# Nanobody replacements against a bacterial rhodanese-like protein

The target was a bacterial rhodanese-like domain-containing protein.

Target sequence, possibly a single domain: MQTLTAEQLRRVIEGPQRVPVINVLDQDSYEQKHIPESVSVPLSEPNFVDQVDEQVSNCTDPVVVYCASSSCDASERAAEKLERAGFTGVRDFEAGVEGWAEAGYRLEGEGESRPN

Starting nanobody, numbered sequentially like the target: QVQLVESGGGSVQAGGSLRLSCAASGSIFSTFFLGWYRQAPGKQRELVAAINTLGRPSYADFVKGRFTISRDNAKNTVYLQMNSLKPEDTAVYYCKALDVSRTGPDEDDYYWGQGTQVTVSS

Here is the predicted structure of the unmutated complex.
């Protein structure tokens, strides 16, 4: 299983190829704060693997998973589950939401901005 | 528990075709994410094709349109139609199933078949 840094993830998000970036925390946590351009697919959902599969064209396509911080193991467990299912392009952003913010990058969500 | 039994393997000349079948017992097949893997002697086991619970297929790059995965939930069977076979396709082919209806990080049920040999002669 491969990992990546915050700078590498920023380059992925800013790159010309669309790579799904998956927040594996609960929906409520995603709604409060998340990495821009990422989507919510909680690891706790019964159909987690199918939901991630809907985000890619092929289970061999690149996909990034992340959770709250480097002390959160949910993204590693998510990546292992996907790899066991046959996904070959999974990368784990181990630093998570916290590491993204520590690198100086913006977060989105209800906790980060106030809607009108 | 689920048991998976592969069939349809054998020996074939290059350019030939084989159809692999994998029959499952003892569970609801419609909730399974299914795949075919292969392992040549001295090589790591590698994904060949996968098919989700709704029938959407995915393929490894080396397949290049030669193989087709399909599923028949009424018969609890997944198939791999292998056309334009090459000597490098020689391997043991394994069926794999993951029950995606289970929840939680430690509740996955992964099942492997025993494998079926495919030999492609030049």
């Amino acid at each position: 299983m491969q990992t990546l840094t915050a700078e590498q993830l920023r380059r992925v998000i800013e790159g010309p190829q669309r790579v799904p970036v998956i927040n594996v925390l609960d929906q409520d946590s995603y709604e409060q704060k998340h990495i821009p351009e990422s989507v919510s697919v909680p690891l706790s959902e019964p159909n987690f693997v199918d939901q991630v599969d809907e985000q890619v064209s092929n289970c061999t396509d690149p996909v990034v998973v992340y959770c709250a911080s480097s002390s959160c193991d949910a993204s590693e467990r998510a990546a292992e589950k996907l790899e066991r299912a046959g996904f070959t392009g999974v990368r784990d952003f181990e630093a998570g939401v916290e590491g993204w913010a520590e690198a100086g990058y913006r977060l989105e969500g209800e906790g980060e901005s106030r809607p009108n | 528990q689920v048991q998976l039994v592969e069939s349809g393997g054998g020996s074939v000349q290059a350019g030939g075709s084989l159809r692999l079948s994998c029959a499952a017992s003892g569970s609801i097949f419609s909730t399974f994410f299914l795949g075919w893997y292969r392992q040549a002697p001295g090589k790591q086991r590698e994904l060949v094709a996968a098919i989700n619970t709704l029938g959407r297929p995915s393929y490894a790059d080396f397949v290049k349109g030669r193989f087709t995965i399909s599923r028949d939930n009424a018969k609890n069977t997944v198939y791999l139609q292998m056309n334009s076979l090459k000597p490098e396709d020689t391997a043991v082919y394994y069926c794999k199933a993951l029950d995606v209806s289970r929840t939680g990080p430690d509740e996955d049920d992964y099942y492997w078949g025993q494998g079926t040999q495919v030999t492609v002669s030049s």

All structures and outcomes here were computed by structure prediction, and none was measured in an assay.

## Candidate 1: F33Y, L54R and L98I

The binder received F33Y in CDR1, L54R in CDR2 and L98I in CDR3. The starting design could not be placed reliably on the target, so the old residues had no defined partners. The replacements left the predicted hold tighter, and this candidate became the parent, the design to beat.

Y33 lay against target V49, D53 and A85 and hydrogen-bonded to D53. I98 also met target A85, while R54 grazed target E54. The added hydroxyl plausibly suited this partly acidic surface, but no replacement could be credited alone.

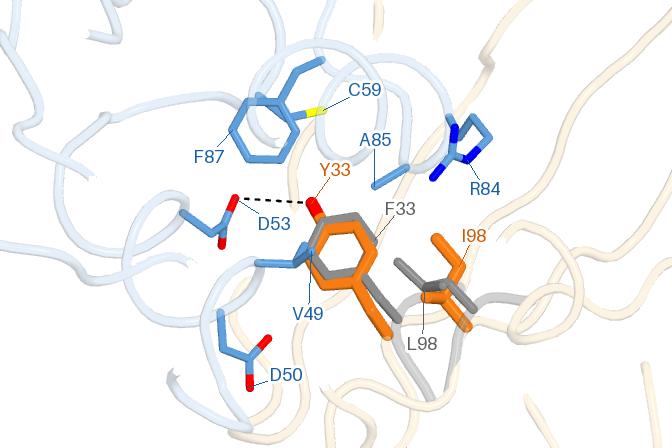
F33Y and L98I, with old side chains in gray, new ones in orange, and target residues including V49, D53 and A85 in blue. These views use one predicted model apiece and draw its polar contacts as dashes; the description keeps to bonds found in a majority of the models.

## Candidate 2: R56K

In CDR2, R56 had hydrogen-bonded to the backbone of target V56. Relative to the parent, predicted binding improved greatly with R56K, which was carried forward.

K56 formed a salt bridge with target D53, rested against S57, and hydrogen-bonded to the backbone of D53, V56 and S57. Binder N52 also settled against target D50 and D53. The compact ammonium group probably fitted the backbone carbonyls at this helix end better than arginine's broad guanidinium.

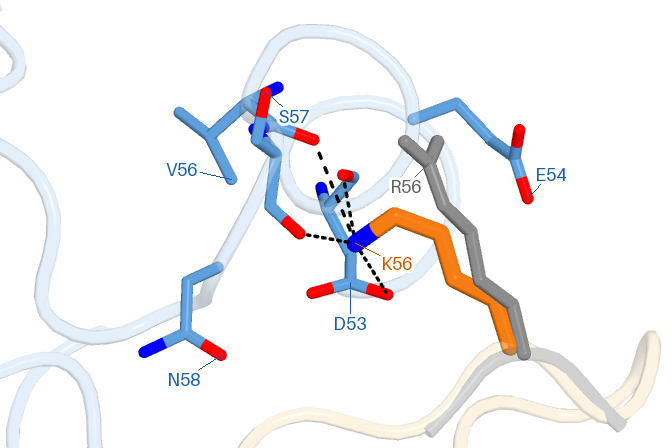
R56K beside target D53, V56 and S57.

## Candidate 3: G104D

The backbone of G104, in CDR3, had hydrogen-bonded to target K81. The predicted affinity of the G104D variant came out about even with the parent, which was kept.

D104 found no lasting partner, and binder P105 lost touch with target L43. These contacts seemed dispensable, and the new acid made no salt bridge with target K81.

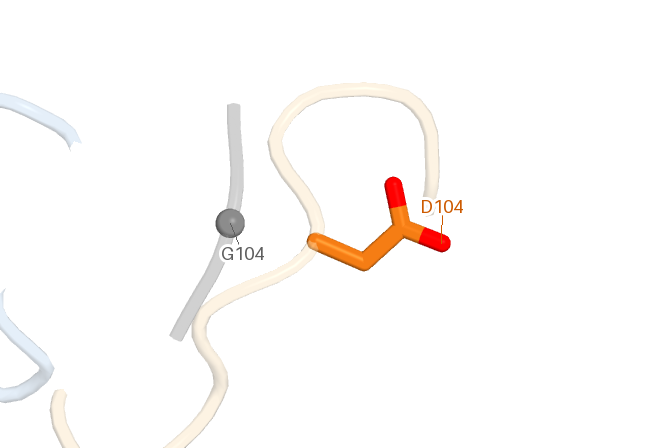
G104D, with no target residue near enough to draw.

## Candidate 4: R54D, P105A and Y110R

R54 had brushed target D50 and E54. In CDR3, P105 had rested on target L43 and R77, and Y110 had lain against and hydrogen-bonded to target R84. With R54D, P105A and Y110R together, modelled binding got far worse.

D54 sat near acidic target D50 and E54, R110 lay against basic target R84, and A105 had no consistent contact. Binder N52 lost its packing against target D50 and D53, although binder S58 gained a hydrogen bond to target N58. Charge repulsion was a likely cause, but the replacements' shares could not be separated.

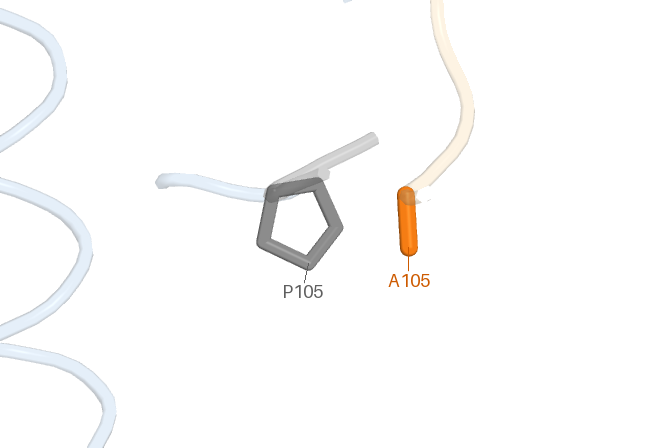
P105A, with the old binder laid onto the new pose and no target residue near enough to draw.

## Candidate 5: R54Y

R54 had made only glancing contact with target D50 and E54. R54Y left the predicted hold looser than the parent's.

Y54 lay against target E54, while binder N52 no longer packed against target D53. Ring contact apparently could not substitute for a positive charge near these acids, whose attraction can act without close contact.

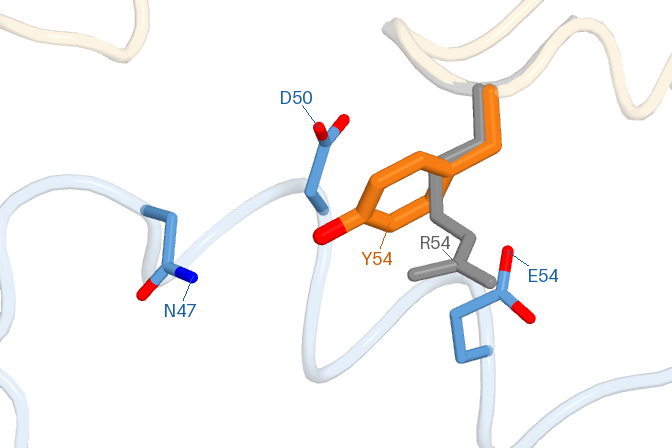
R54Y near target N47, D50 and E54.

## Candidate 6: Y59T

Y59, in CDR2, had hydrogen-bonded to target N58 through its own backbone. Predicted binding persisted essentially unchanged with Y59T, and the parent stayed.

T59 kept that bond, and binder V100 gained contact with target V49. A main-chain interaction probably had little need of the ring.

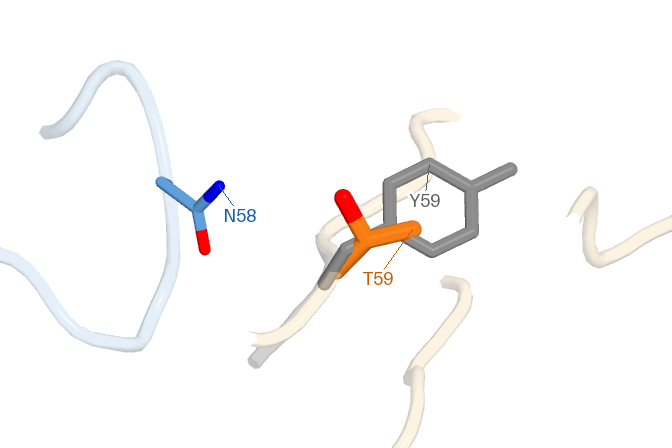
Y59T beside target N58.

## Candidate 7: R54S, S58E and P105I

R54 had skimmed target D50 and E54, and P105 had met target L43 and R77. S58, in CDR2, had nestled against target N58 and C59, hydrogen-bonding to the C59 backbone. The computed affinity of the R54S, S58E and P105I variant came out far behind the parent's.

No dependable complex emerged, leaving no contacts to interpret. Losing a positive charge and adding a negative one near an acidic helix may have hurt, as may the extra bulk at binder position 58, but neither was isolated.

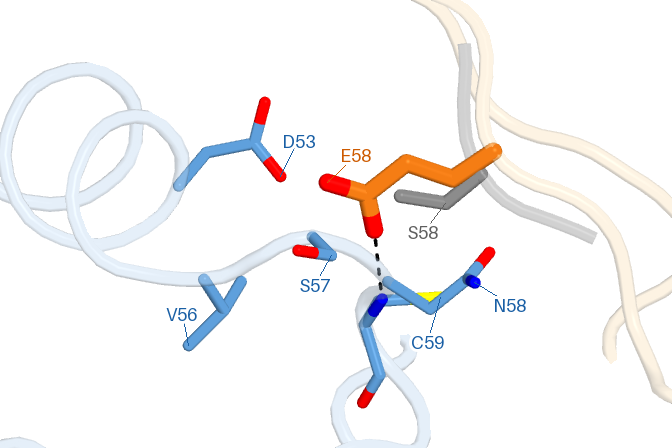
S58E with target S57, N58 and C59.

## Candidate 8: Y110K

Y110 had leaned on target R84 and hydrogen-bonded to it. With Y110K alone, predicted binding got much worse.

K110 placed a positive charge near target R84. Binder G104 lost its bond to target K81, P105 left target L43, and K56 lost its packing against target S57, though binder V100 gained contact with target V49. Repulsion in place of a favorable ring contact was the likely explanation, consistent with the candidate containing Y110R.

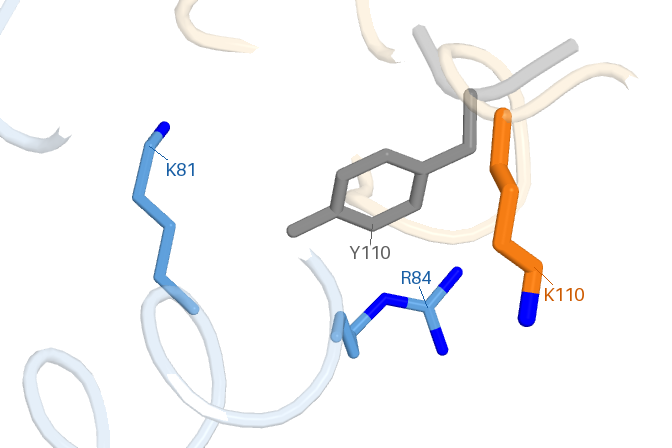
Y110K beside target K81 and R84.

## Candidate 9: K56Y

K56 had paired with target D53, touched S57 and bonded to the backbone of D53, V56 and S57. K56Y left the predicted hold far looser.

The binder could no longer be placed with confidence. A bulky, neutral ring presumably could reproduce neither the salt bridge nor the surrounding hydrogen bonds.

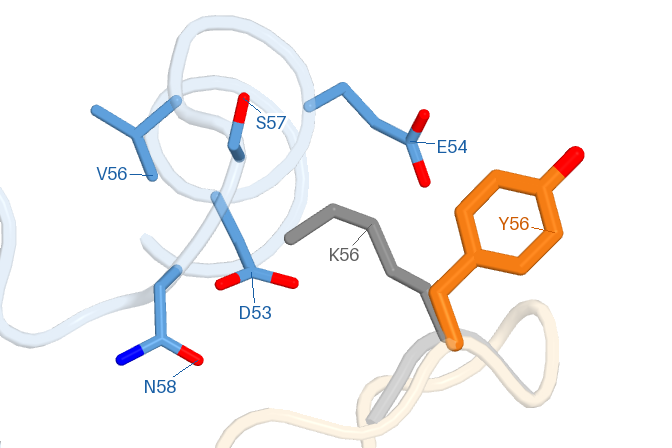
K56Y laid onto the parent's pose, with target D53, V56 and S57.

## Candidate 10: Y33L, S58T and Y110W

Y33 had covered target V49, D53 and A85, S58 had adjoined target N58 and C59, and Y110 had rested on target R84. Each side chain had also made a hydrogen bond. With Y33L, S58T and Y110W, predicted binding deteriorated sharply.

The model gave no trustworthy arrangement. Removing both tyrosine hydroxyls or crowding the serine site could have contributed, but the cause remained unassigned.

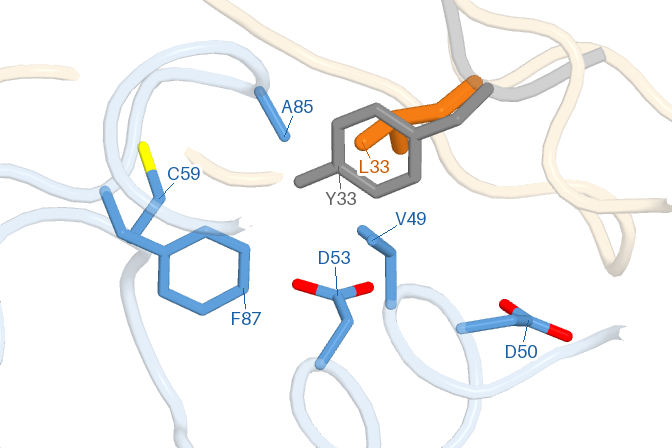
Y33L with target V49, D53 and A85.

## Candidate 11: Y33R

Y33 had hydrogen-bonded to target D53 while contacting V49, D53 and A85. The predicted affinity of the Y33R variant came out roughly level, so the parent was retained.

R33 formed a salt bridge with target D53 and bonded to the A85 backbone. Meanwhile, binder K56 lost its salt bridge to target D53 and its bond to the S57 backbone, and binder N52 lost its packing against that aspartate. The arginine seemed to take over a partner, with gains and losses cancelling.

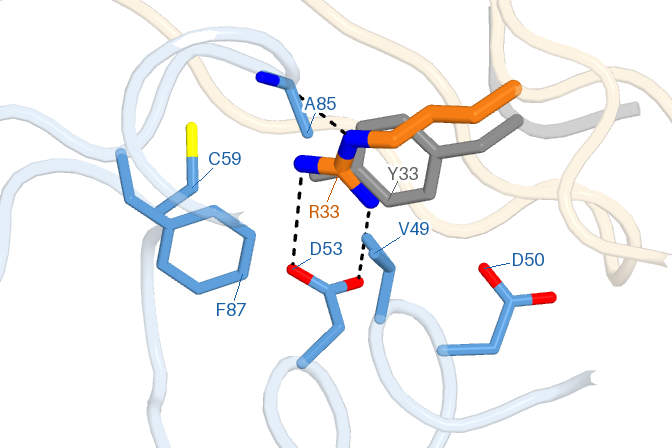
Y33R with target V49, D53 and A85.

## Candidate 12: V100T

V100, in CDR3, had shared a backbone-to-backbone hydrogen bond with target N47. With V100T, modelled binding stayed about where it was, and the parent stood.

T100 only skimmed target P46, N47 and D50. Threonine is branched and similar in size to valine, and its hydroxyl apparently offered no net benefit.

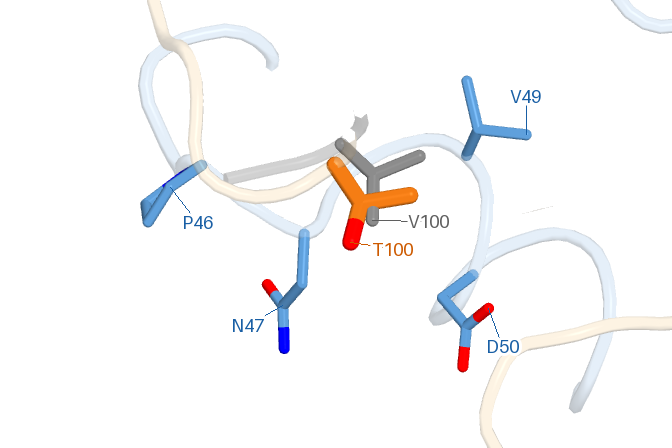
V100T near target P46, N47 and D50.

## Candidate 13: K56S

K56 had reached the side chain of target D53 and the backbone of D53, V56 and S57. K56S left the expected hold much looser than the parent's.

S56 made no persistent contact. Binder N52 lost its packing against target D50, while binder S58 gained a bond to target N58. Alongside the arginine and tyrosine results, this suggested that the site needed lysine's combination of reach, charge and compact tip.

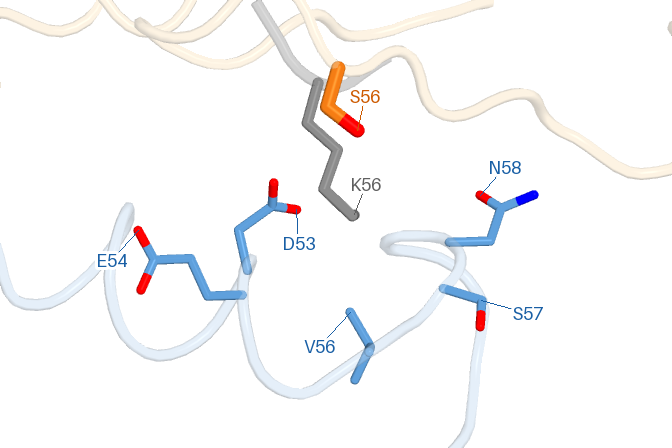
K56S with target D53, V56 and S57.

## Candidate 14: K96I

K96, at the base of CDR3, had hydrogen-bonded to the backbone of target R84. Predicted binding deteriorated greatly with K96I.

I96 scarcely reached target R84. Binder Y33 lost its hydrogen bond to target D53, and binder N52 its packing there. Isoleucine's side chain cannot donate a hydrogen bond, and losing this anchor probably disturbed the wider interface.

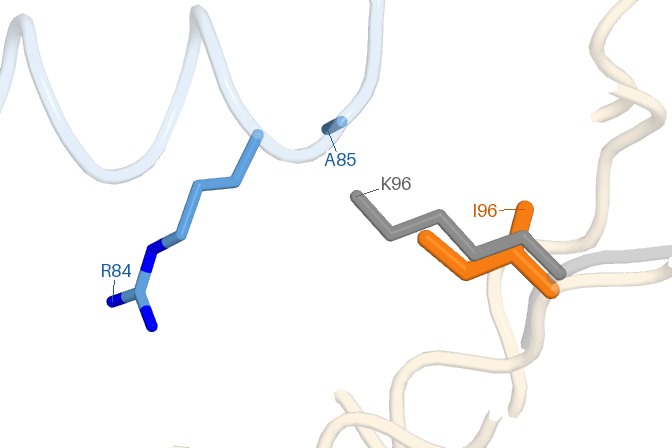
K96I beside target R84 and A85.

## Candidate 15: Y59I

Y59 had engaged target N58 through the binder's main chain. The predicted affinity of the Y59I variant came out about even, and the replacement was not adopted.

I59 preserved the bond, as threonine had, again suggesting that the side chain mattered little.

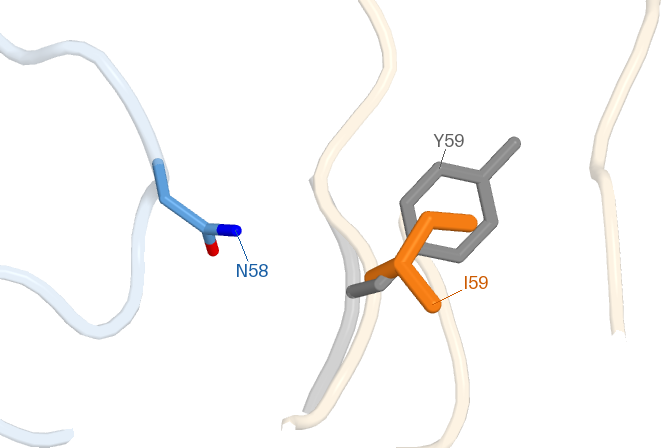
Y59I beside target N58.

## Candidate 16: V100G

V100 had been linked to target N47 by a hydrogen bond between backbones. With V100G, predicted binding got better, and this candidate became the parent.

G100 kept the same bond, so its contacts did not explain the gain. Removing the side chain may have eased crowding or allowed a more favorable loop shape.

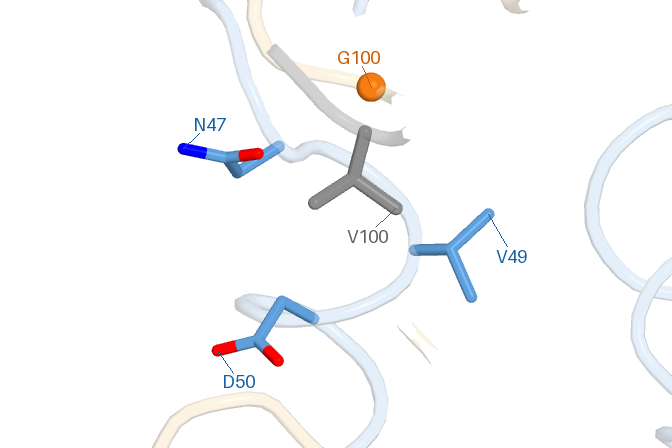
V100G near target N47, V49 and D50.

## Candidate 17: N52K

N52, in CDR2, had sat against target D50 and D53 and hydrogen-bonded to D53 and E54. N52K left the predicted hold far looser than the new parent's.

No reliable binding position was found. Despite its complementary charge, lysine was probably too long for a site where asparagine had fitted closely.

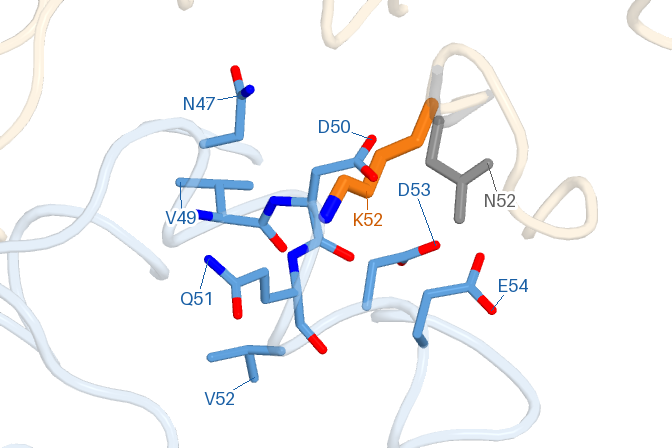
N52K laid onto the parent's pose, with target D50, D53 and E54.

## Candidate 18: P105S

P105 had contacted target L43 and R77, with its backbone bonded to target K81. Predicted binding persisted with little change after P105S, and the parent was kept.

S105 only grazed target K81. The proline's contacts thus appeared expendable, hinting that other replacements drove the losses in candidates 4 and 7, although alanine and isoleucine were never tried alone here.

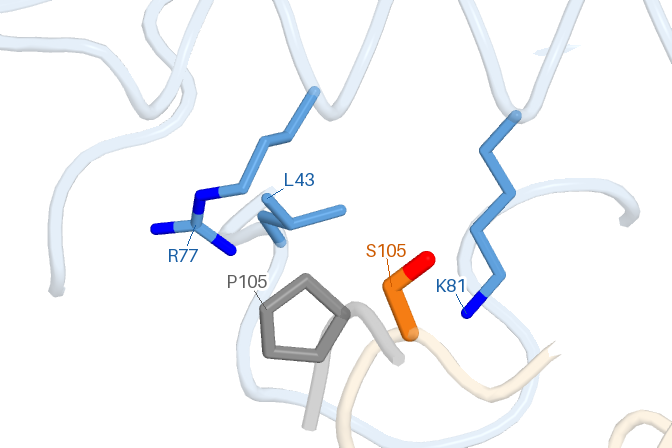
P105S with target L43, R77 and K81.

## Candidate 19: G100K

G100 had hydrogen-bonded, backbone to backbone, with target N47. The computed affinity of the G100K variant came out far behind the parent's.

K100 made only faint contact with target P46 and N47. Binder G104 lost its bonds to target S44 and K81, and binder P105 left target L43. A long, charged side chain probably displaced the loop, in keeping with glycine outperforming valine and threonine matching valine.

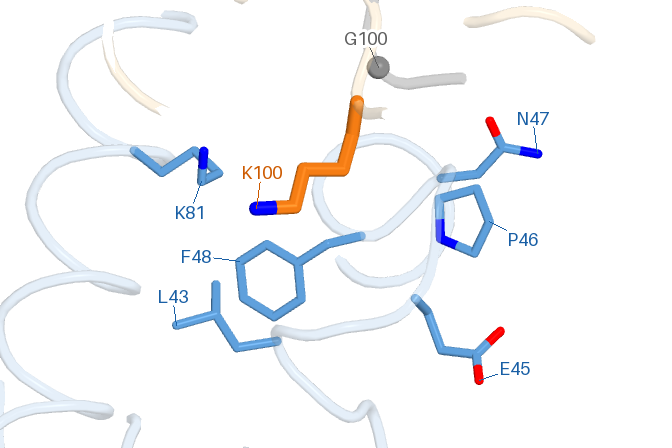
G100K near target P46, N47 and K81.

## The final design and what this target wants

Candidate 16 was the best overall, carrying F33Y, L54R, R56K, L98I and V100G. Its modelled interface was confident, and its predicted binding far exceeded that of the start.

Final sequence: QVQLVESGGGSVQAGGSLRLSCAASGSIFSTFYLGWYRQAPGKQRELVAAINTRGKPSYADFVKGRFTISRDNAKNTVYLQMNSLKPEDTAVYYCKAIDGSRTGPDEDDYYWGQGTQVTVSS

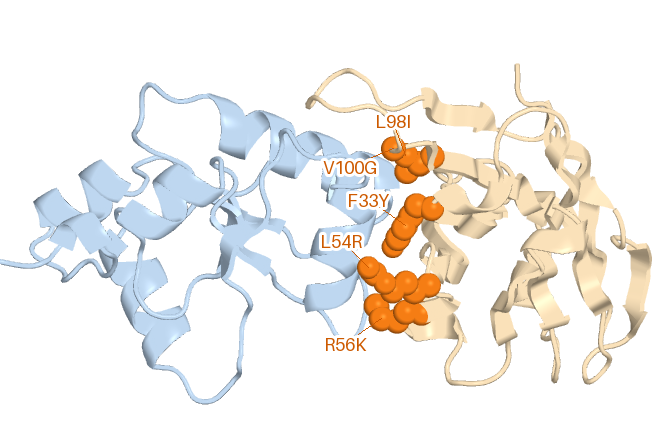
The final complex, with the target pale blue, the binder pale orange and side chains differing from the start as orange spheres.

Along the target's acidic helix (D50, D53 and E54), the predictions favored well-fitted hydrogen-bond donors and positive charges. Binder K56 was the clearest case, beating arginine, tyrosine and serine. N52 was much preferred to lysine, and R54, which finally formed a salt bridge with target D50, was preferred to tyrosine. Binder position 33 accepted tyrosine or arginine, both able to bond to target D53.

Around target R84 and A85, they favored binder K96 for its bond to the target backbone and Y110 against the arginine side chain. Binder I98 and S58 also contacted the target but were never tested singly. Glycine was the best residue tried at binder position 100, whereas positions 59, 104 and 105 tolerated the single replacements made.

The predictions argued against long side chains at binder positions 52 and 100, positive charge at 110, and loss of the lysines at 56 and 96. More tentatively, they disfavored acids facing the acidic helix. Complementary charge seemed to help only where the side chain also fitted.